Shaping a nanobody to a helical face of an HxlR-type protein

A surface that mixes oily side chains with charged ones poses an awkward problem: a binder must cover the first kind without stranding the second away from water. The target here was an HTH hxlR-type domain-containing protein from Actinomycetes, and its largely helical site set tryptophans and leucines among arginines and acidic residues. The binder was a nanobody of 117 residues. All structures and changes in binding were computed, and none was measured at the bench.

Target sequence: MTRSRAQDPDVCGVTAAIAVIDGKWKTSLLWLLESGPHRPAELRRRLPGLSEKVLTQALREMAEDGLVHREVYDVLPPKTVYTLTGLGRDLSEALGPVSDWGHGHLDRLREREREREAAS

Starting nanobody: EVQLVESGGGLVQTGGSLRLSCTASGSIFRFFLVGWYRQVPGTQYELVAGILADDILIYEDSVKGRFTISRDNAKNTLYLQMNSLKPEDTGMYYCAGGRLGYRDASWGQGTQVTVSS

This is the structural model for those sequences.
């Protein structure tokens, strides 16, 4: 999924929403940032398998989409902290009903499978 | 609303093992994060181990290599195998789960783990 579609004013809202959460890590980053500010090293410790390169790119894209805010503190050594914006929190809330639908769909698939097995 | 019930706590000597269980009244897959939190006396709650987004295992640094989180989907049960226990692991352990996009969380009542020297 390309980021250019998420920022295209002529793309529909569903396509734009899917584009901003595209990738393995962005929903997990939303989750972690809901609990408070995090430094990149803290996010990596929390998410095994997340490389520094992949994290940096994901956070950059999320910042460009207005979902997170990057703050740099003038200390030695410099300290970078990410926080969830109001827009990022709004997106996280919008994902709740989508997740609920997905769980209901999985339940329906399991129920349909049991019915087929009982009928055979 | 999913209800969570912990069991398996108790008194154990340093170096010992315990296995905590958390049984859910419904599917634990509804949680974006489901895991174990602990409260050591005089401290805040901390995430000990969790399963995030169905497959990302999270461990607090001090328990890595000693604790293993797992789940049994057929039984809607989450487990925490605690090996090589230390006195600093003493505390109240809670099973908890949260859903993406909702600020509330489901919490169990807790099970006490006490590690004697």
């Amino acid at each position: 999924m390309t980021r250019s579609r998420a920022q295209d004013p002529d793309v529909c809202g569903v396509t734009a929403a899917i584009a901003v959460i595209d990738g393995k890590w962005k929903t997990s980053l939303l989750w972690l940032l809901e609990s408070g500010p995090h430094r990149p090293a803290e996010l990596r410790r929390r998410l095994p398998g997340l490389s520094e390169k992949v994290l940096t790119q994901a956070l950059r894209e999320m910042a460009e989409d207005g979902l997170v805010h990057r703050e740099v503190y003038d200390v030695l050594p410099p300290k970078t902290v990410y926080t969830l914006t109001g827009l990022g929190r709004d997106l996280s809330e919008a994902l709740g009903p989508v997740s609920d639908w997905g769980h209901g769909h999985l339940d329906r698939l399991r129920e349909r499978e049991r019915e087929r097995e009982a009928a055979s | 609303e999913v209800q969570l019930v912990e069991s398996g706590g108790g008194l154990v000597q340093t170096g010992g093992s315990l296995r905590l269980s958390c049984t859910a009244s419904g599917s634990i897959f509804r949680f974006f994060l489901v895991g174990w939190y602990r409260q050591v006396p005089g401290t805040q709650y901390e995430l000990v181990a969790g399963i995030l987004a169905d497959d990302i295992l999270i461990y607090e640094d001090s328990v890595k290599g000693r604790f293993t989180i797992s789940r049994d989907n057929a039984k809607n049960t989450l487990y925490l195998q605690m090996n090589s226990l230390k006195p600093e692991d003493t505390g109240m352990y809670y099973c908890a789960g949260g859903r993406l996009g909702y600020r509330d969380a489901s919490w169990g009542q807790g099970t006490q783990v006490t590690v004697s020297s």

Residues are numbered sequentially along each chain, not by an antibody scheme. Every swap was made in the binder, on the best design so far, called the reference. The starting nanobody was the first reference.

1. Arginine 103 to proline, in CDR3, gave a binder predicted to be worse. The arginine had sat near the target's Arg89, a like charge, so removing it might have seemed helpful. The variant could not be placed reliably, however, and proline's rigid backbone may have distorted the loop.

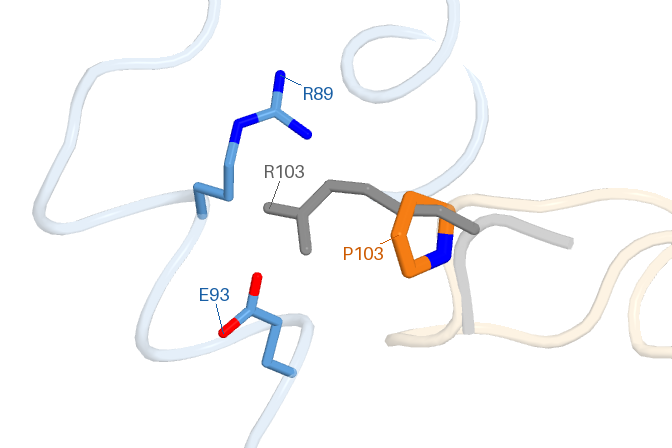
Arginine 103 to proline beside target Arg89 and Glu93, with the old side chain in gray, the new one in orange and target residues in blue, as in the other close-ups. The close-ups each come from a single predicted structure, whose polar contacts are dashed; only those that persist from model to model count as bonds in the text.

2. With phenylalanine 29 to serine and phenylalanine 32 to methionine, both in CDR1, predicted affinity fell. The binder's Phe29 had made a backbone hydrogen bond to target His103, while its Phe32 lay against target Thr27, Ser28 and Trp31. No trustworthy pose emerged. Losing the ring beside the tryptophan was a plausible cost, though the swaps were not separated.

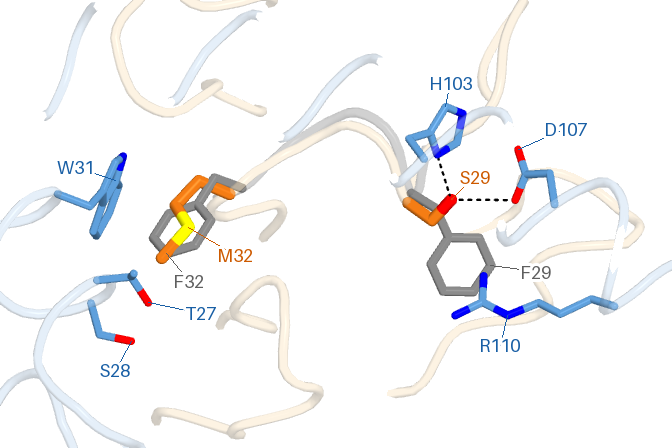
Phenylalanine 29 to serine and phenylalanine 32 to methionine, with target Thr27, Ser28, Trp31 and His103.

3. Glycine 98 to leucine probably left the binder holding the target less tightly. This CDR3 glycine had only grazed target Trp31, and the leucine variant found no clear position. Perhaps there was no room for a side chain, or the loop needed glycine's flexibility.

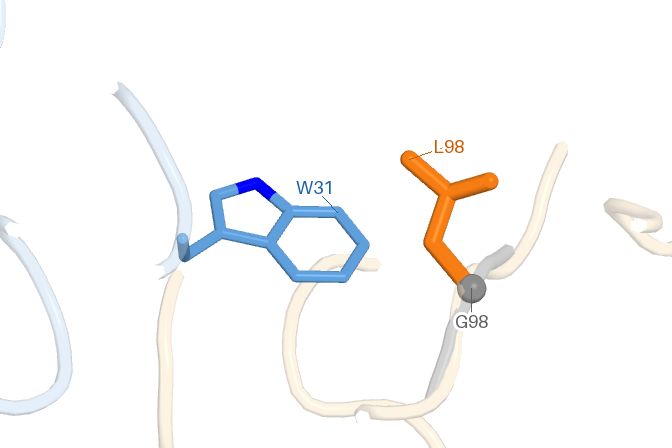
Glycine 98 to leucine near target Trp31, laid onto the reference pose.

4. Tyrosine 102 to histidine underperformed the reference in the prediction. The CDR3 tyrosine had rested on target Gly96 and Asp100 and hydrogen-bonded to the aspartate. The new pose was uncertain, but the shorter histidine may have been unable to cover the helix and reach the carboxylate together.

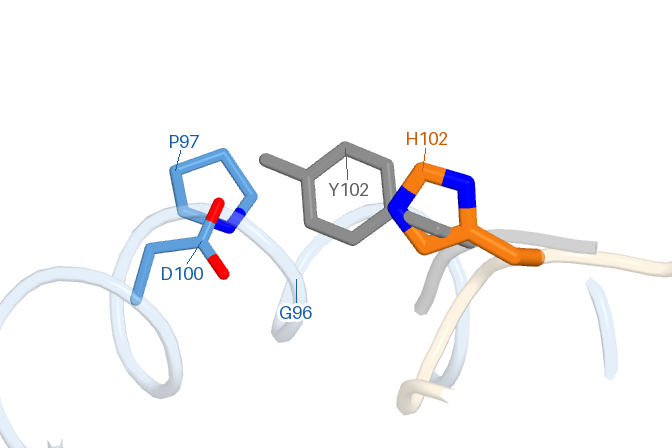
Tyrosine 102 to histidine, with target Gly96, Pro97 and Asp100.

5. Arginine 30 to phenylalanine with tyrosine 102 to tryptophan was expected to weaken binding. The binder's Arg30, in CDR1, had leaned on target His103. Both replacements offered broad rings, yet no dependable complex resulted. Losing either the arginine's charge or the tyrosine's hydroxyl could have mattered on this partly acidic helix.

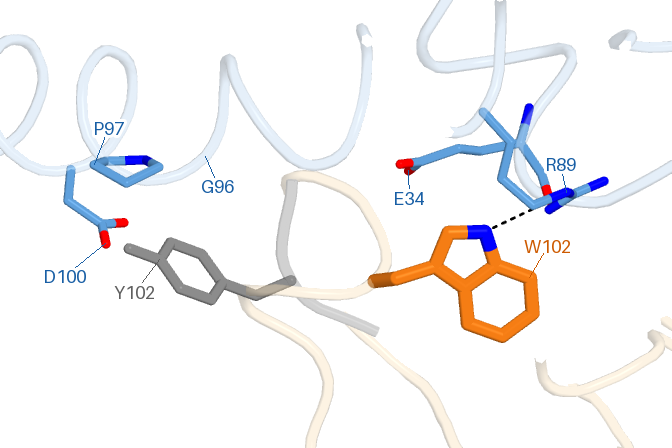
Tyrosine 102 to tryptophan, with target residues including Gly96, Pro97 and Asp100.

6. The variant with arginine 30 to tyrosine and phenylalanine 32 to isoleucine showed reduced binding in the calculation. The original residues had met target His103 and the patch around Trp31, respectively, and their replacements could not be located with confidence. A branched isoleucine may have been a poor substitute for a flat ring, although either swap could have been responsible.

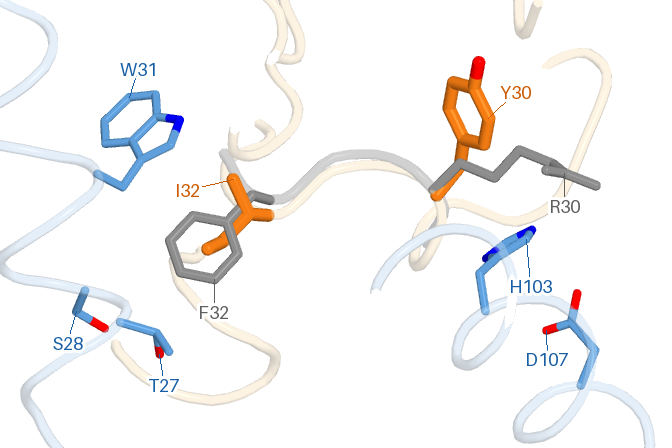
Arginine 30 to tyrosine and phenylalanine 32 to isoleucine, with target Thr27, Ser28, Trp31, His103 and Asp107.

7. Phenylalanine 32 to glycine with isoleucine 56 to leucine made for a poorer predicted binder, with no settled pose. Glycine removed the whole side chain that had covered target Trp31, while leucine reshaped a CDR2 contact with target Trp25 and Leu47. Every variant lacking the binder's Phe32 had now lost ground, but always alongside another swap.

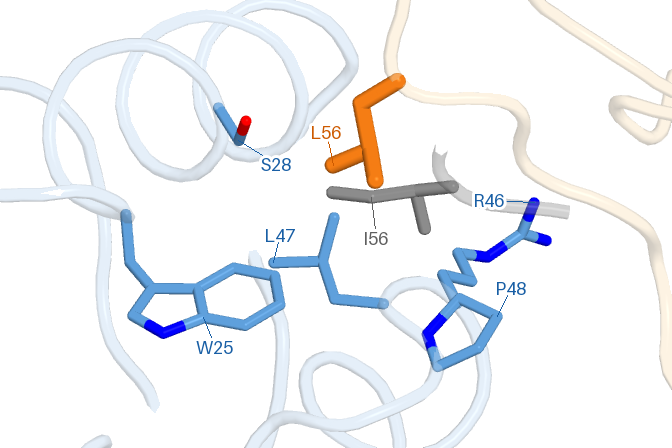
Isoleucine 56 to leucine, with target residues including Trp25 and Leu47.

8. After phenylalanine 29 to aspartate and arginine 30 to glycine, affinity was predicted to drop. Both old residues had engaged target His103, and the new arrangement was unresolved. The pair made CDR1 more negative, which may have sat badly near target Asp107.

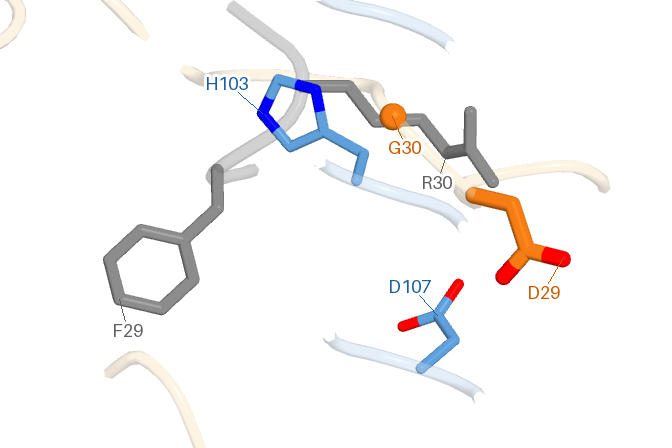
Phenylalanine 29 to aspartate and arginine 30 to glycine near target His103 and Asp107, laid onto the reference pose.

9. Isoleucine 58 to methionine probably left the binder gripping the target more tightly. This CDR2 position lay against target Arg46 both before and after, so no new partner explained the gain. A flexible, unbranched methionine may simply have followed the arginine's aliphatic stem more closely. The variant became the reference.

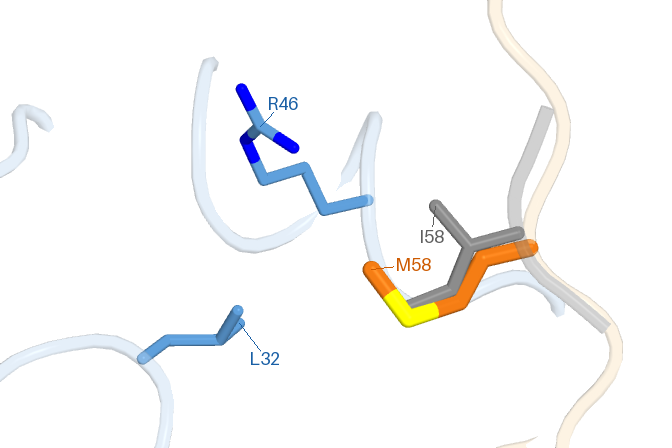
Isoleucine 58 to methionine, with target Leu32 and Arg46.

10. Phenylalanine 29 to leucine with tyrosine 102 to arginine fell short of the reference in predicted binding. In this reference Phe29 only brushed target His103, Leu106 and Arg110, and leucine kept two of those light touches. The larger change was at binder position 102, where arginine merely skimmed target Gly96 and Pro97. It lost the tyrosine's packing and hydrogen bond and formed no salt bridge with target Asp100, which seemed the likelier cause.

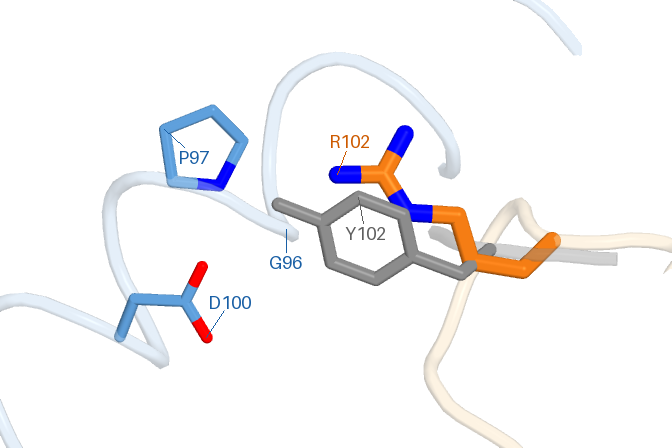
Tyrosine 102 to arginine, with target Gly96, Pro97 and Asp100.

11. There was reason to expect stronger binding from phenylalanine 29 to valine with alanine 53 to glycine. Valine lightly touched target His103 and Arg110, much as leucine had. In CDR2, glycine gave up the alanine's faint contact with target Ser28, and elsewhere the binder's Leu100 stopped packing against target Trp31. These contacts did not explain the improvement, and neither swap could be credited alone. Both were carried into the new reference.

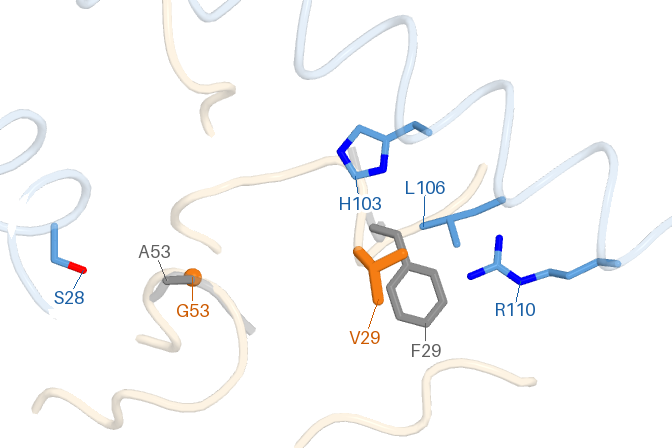
Phenylalanine 29 to valine and alanine 53 to glycine, with target Ser28, His103, Leu106 and Arg110.

12. The variant with leucine 33 to methionine and glycine 101 to arginine showed sharply reduced binding in the model and no credible pose. The CDR1 leucine had pressed on target Trp31, and the CDR3 glycine had just reached target Ser92, Glu93 and Gly96. Arginine might have paired with the glutamate, but it may have been too bulky so near the helix. The methionine could also have contributed.

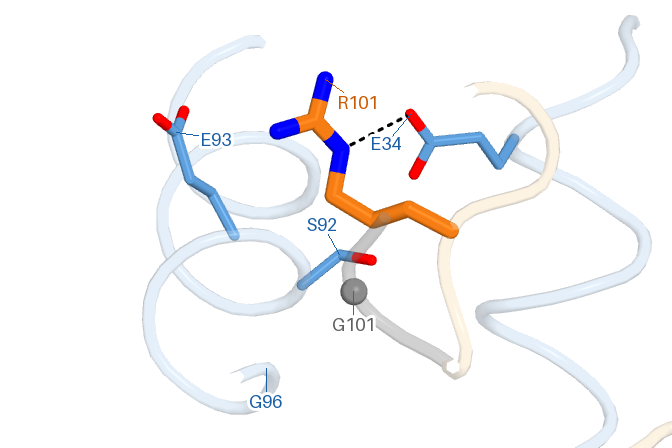
Glycine 101 to arginine, with target Glu34, Ser92, Glu93 and Gly96.

13. Serine 27 to glycine with isoleucine 56 to leucine produced a much worse predicted binder, which could not be positioned reliably. The CDR1 serine had made no lasting contact, whereas the isoleucine had nestled against target Trp25 and Leu47. Leucine at binder position 56 had now featured in two setbacks, hinting that side-chain shape mattered there, although a loosened CDR1 was also possible.

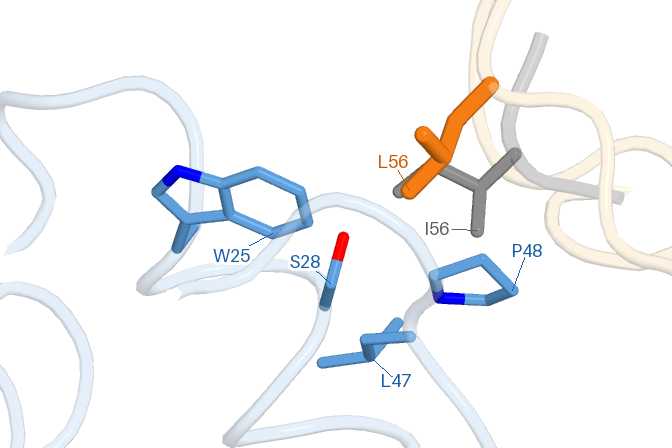
Isoleucine 56 to leucine, with target Trp25, Ser28, Leu47 and Pro48.

14. With leucine 100 to phenylalanine and arginine 103 to serine, both in CDR3, predicted affinity rose. The leucine had packed only against target Leu95, but the phenylalanine reached target Thr27, Leu30, Trp31, Ser92 and Leu95. Serine made no steady contact, ending both the repulsion from target Arg89 and a salt bridge that the arginine had by then formed with target Glu93. The binder's Arg30 also lost a salt bridge to target Asp100. Better filling of a largely hydrophobic pocket was the natural reading, though neither swap was tested alone. This variant became the reference.

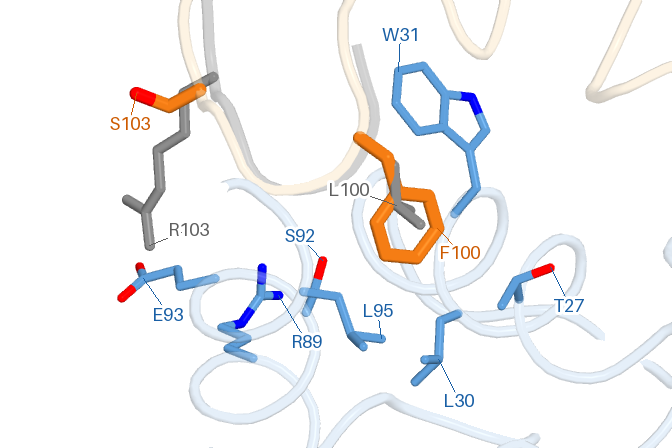
Leucine 100 to phenylalanine and arginine 103 to serine, with target Thr27, Leu30, Trp31, Arg89, Ser92, Glu93 and Leu95.

15. Phenylalanine 100 to arginine probably left the binder attached far less tightly. No convincing pose survived the exchange. The ring had lain among target Leu30, Trp31 and Leu95, where burying a charge would presumably be expensive.

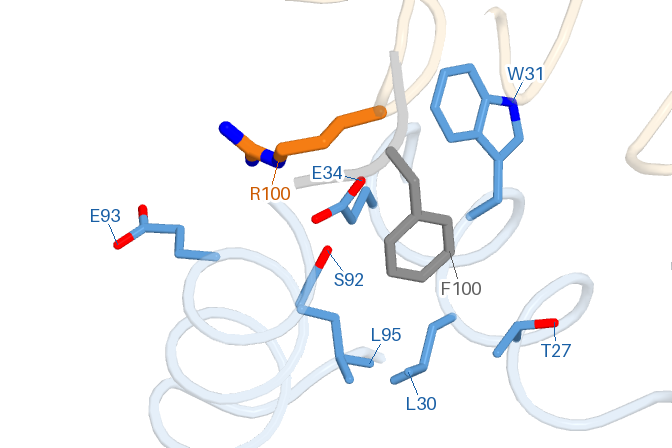
Phenylalanine 100 to arginine among target residues including Leu30, Trp31 and Leu95, laid onto the reference pose.

16. Arginine 99 to leucine with phenylalanine 100 to threonine was computed to perform far below the reference, and its placement was uncertain. The CDR3 arginine, salt-bridged to target Asp100 at the start, by now only grazed that residue and Trp31. The phenylalanine had much more to lose, and a small, polar threonine probably could not fill its pocket, though the leucine may have shared the blame.

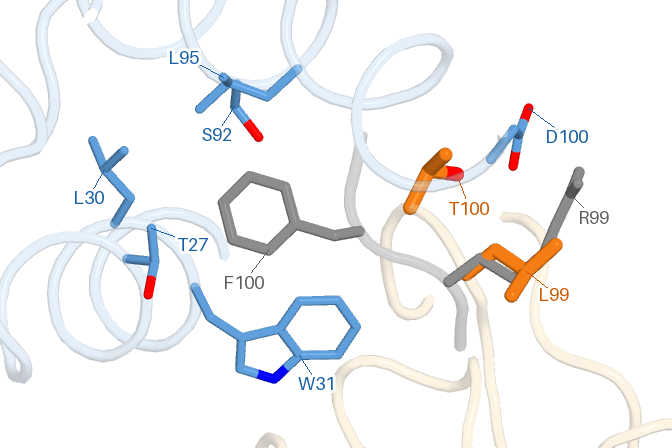
Arginine 99 to leucine and phenylalanine 100 to threonine, with target residues including Trp31, Leu95 and Asp100, laid onto the reference pose.

17. Glycine 101 to phenylalanine was expected to make binding much weaker. The glycine had passed close to target Ser92, Glu93 and Gly96, and the variant had no well-defined pose. Together with the earlier arginine at this position, this suggested that the loop ran too near the helix to accept a large side chain.

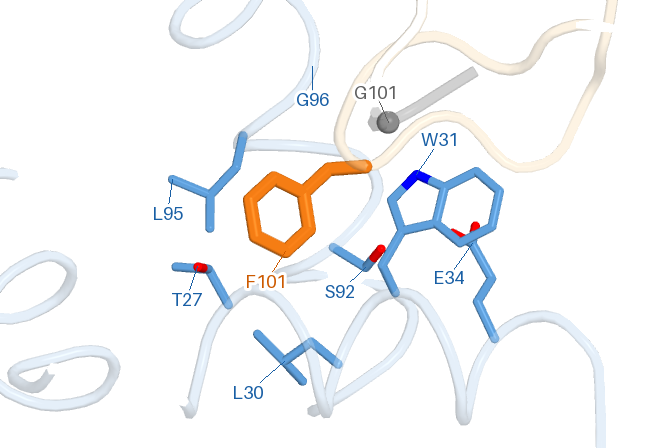
Glycine 101 to phenylalanine, with target residues including Ser92, Leu95 and Gly96.

The best design was variant 14, which carried Val29, Gly53, Met58, Phe100 and Ser103. It was predicted to bind far better than the starting nanobody, although confidence in its interface was only moderate.

Final nanobody: EVQLVESGGGLVQTGGSLRLSCTASGSIVRFFLVGWYRQVPGTQYELVAGILGDDILMYEDSVKGRFTISRDNAKNTLYLQMNSLKPEDTGMYYCAGGRFGYSDASWGQGTQVTVSS

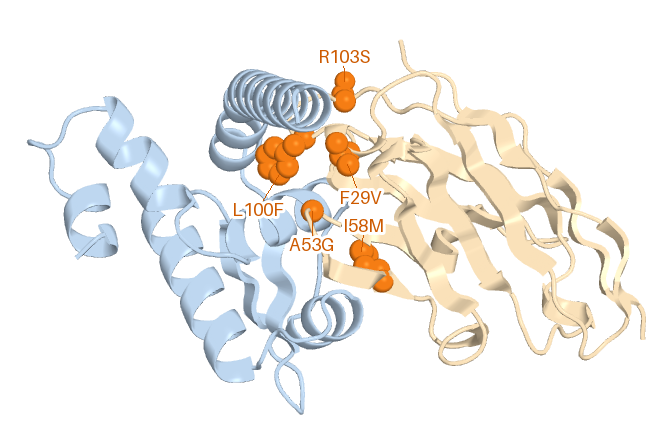
The final complex, with the target in pale blue, the binder in pale orange and side chains that differ from the start as orange spheres.

The predictions favored a binder that surrounded target Trp31 with hydrophobic side chains, supplied by its Phe32, Leu33, Leu52 and Phe100, the last also reaching target Leu30 and Leu95. In CDR2, they favored isoleucine at 56 against target Trp25 and Leu47, and methionine at 58 along target Arg46. Polar contacts completed the interface: binder Tyr102 lay on target Gly96 and hydrogen-bonded to Asp100, while binder Arg30 rested on target His103 and paired with Asp107.

The predictions argued against bulk at binder glycines 98 and 101, a charged or small polar residue at 100, proline at 103, and replacement of Tyr102. The case for keeping binder Arg30, Phe32, Leu33 and Ile56 was less direct, since each was changed only alongside another swap.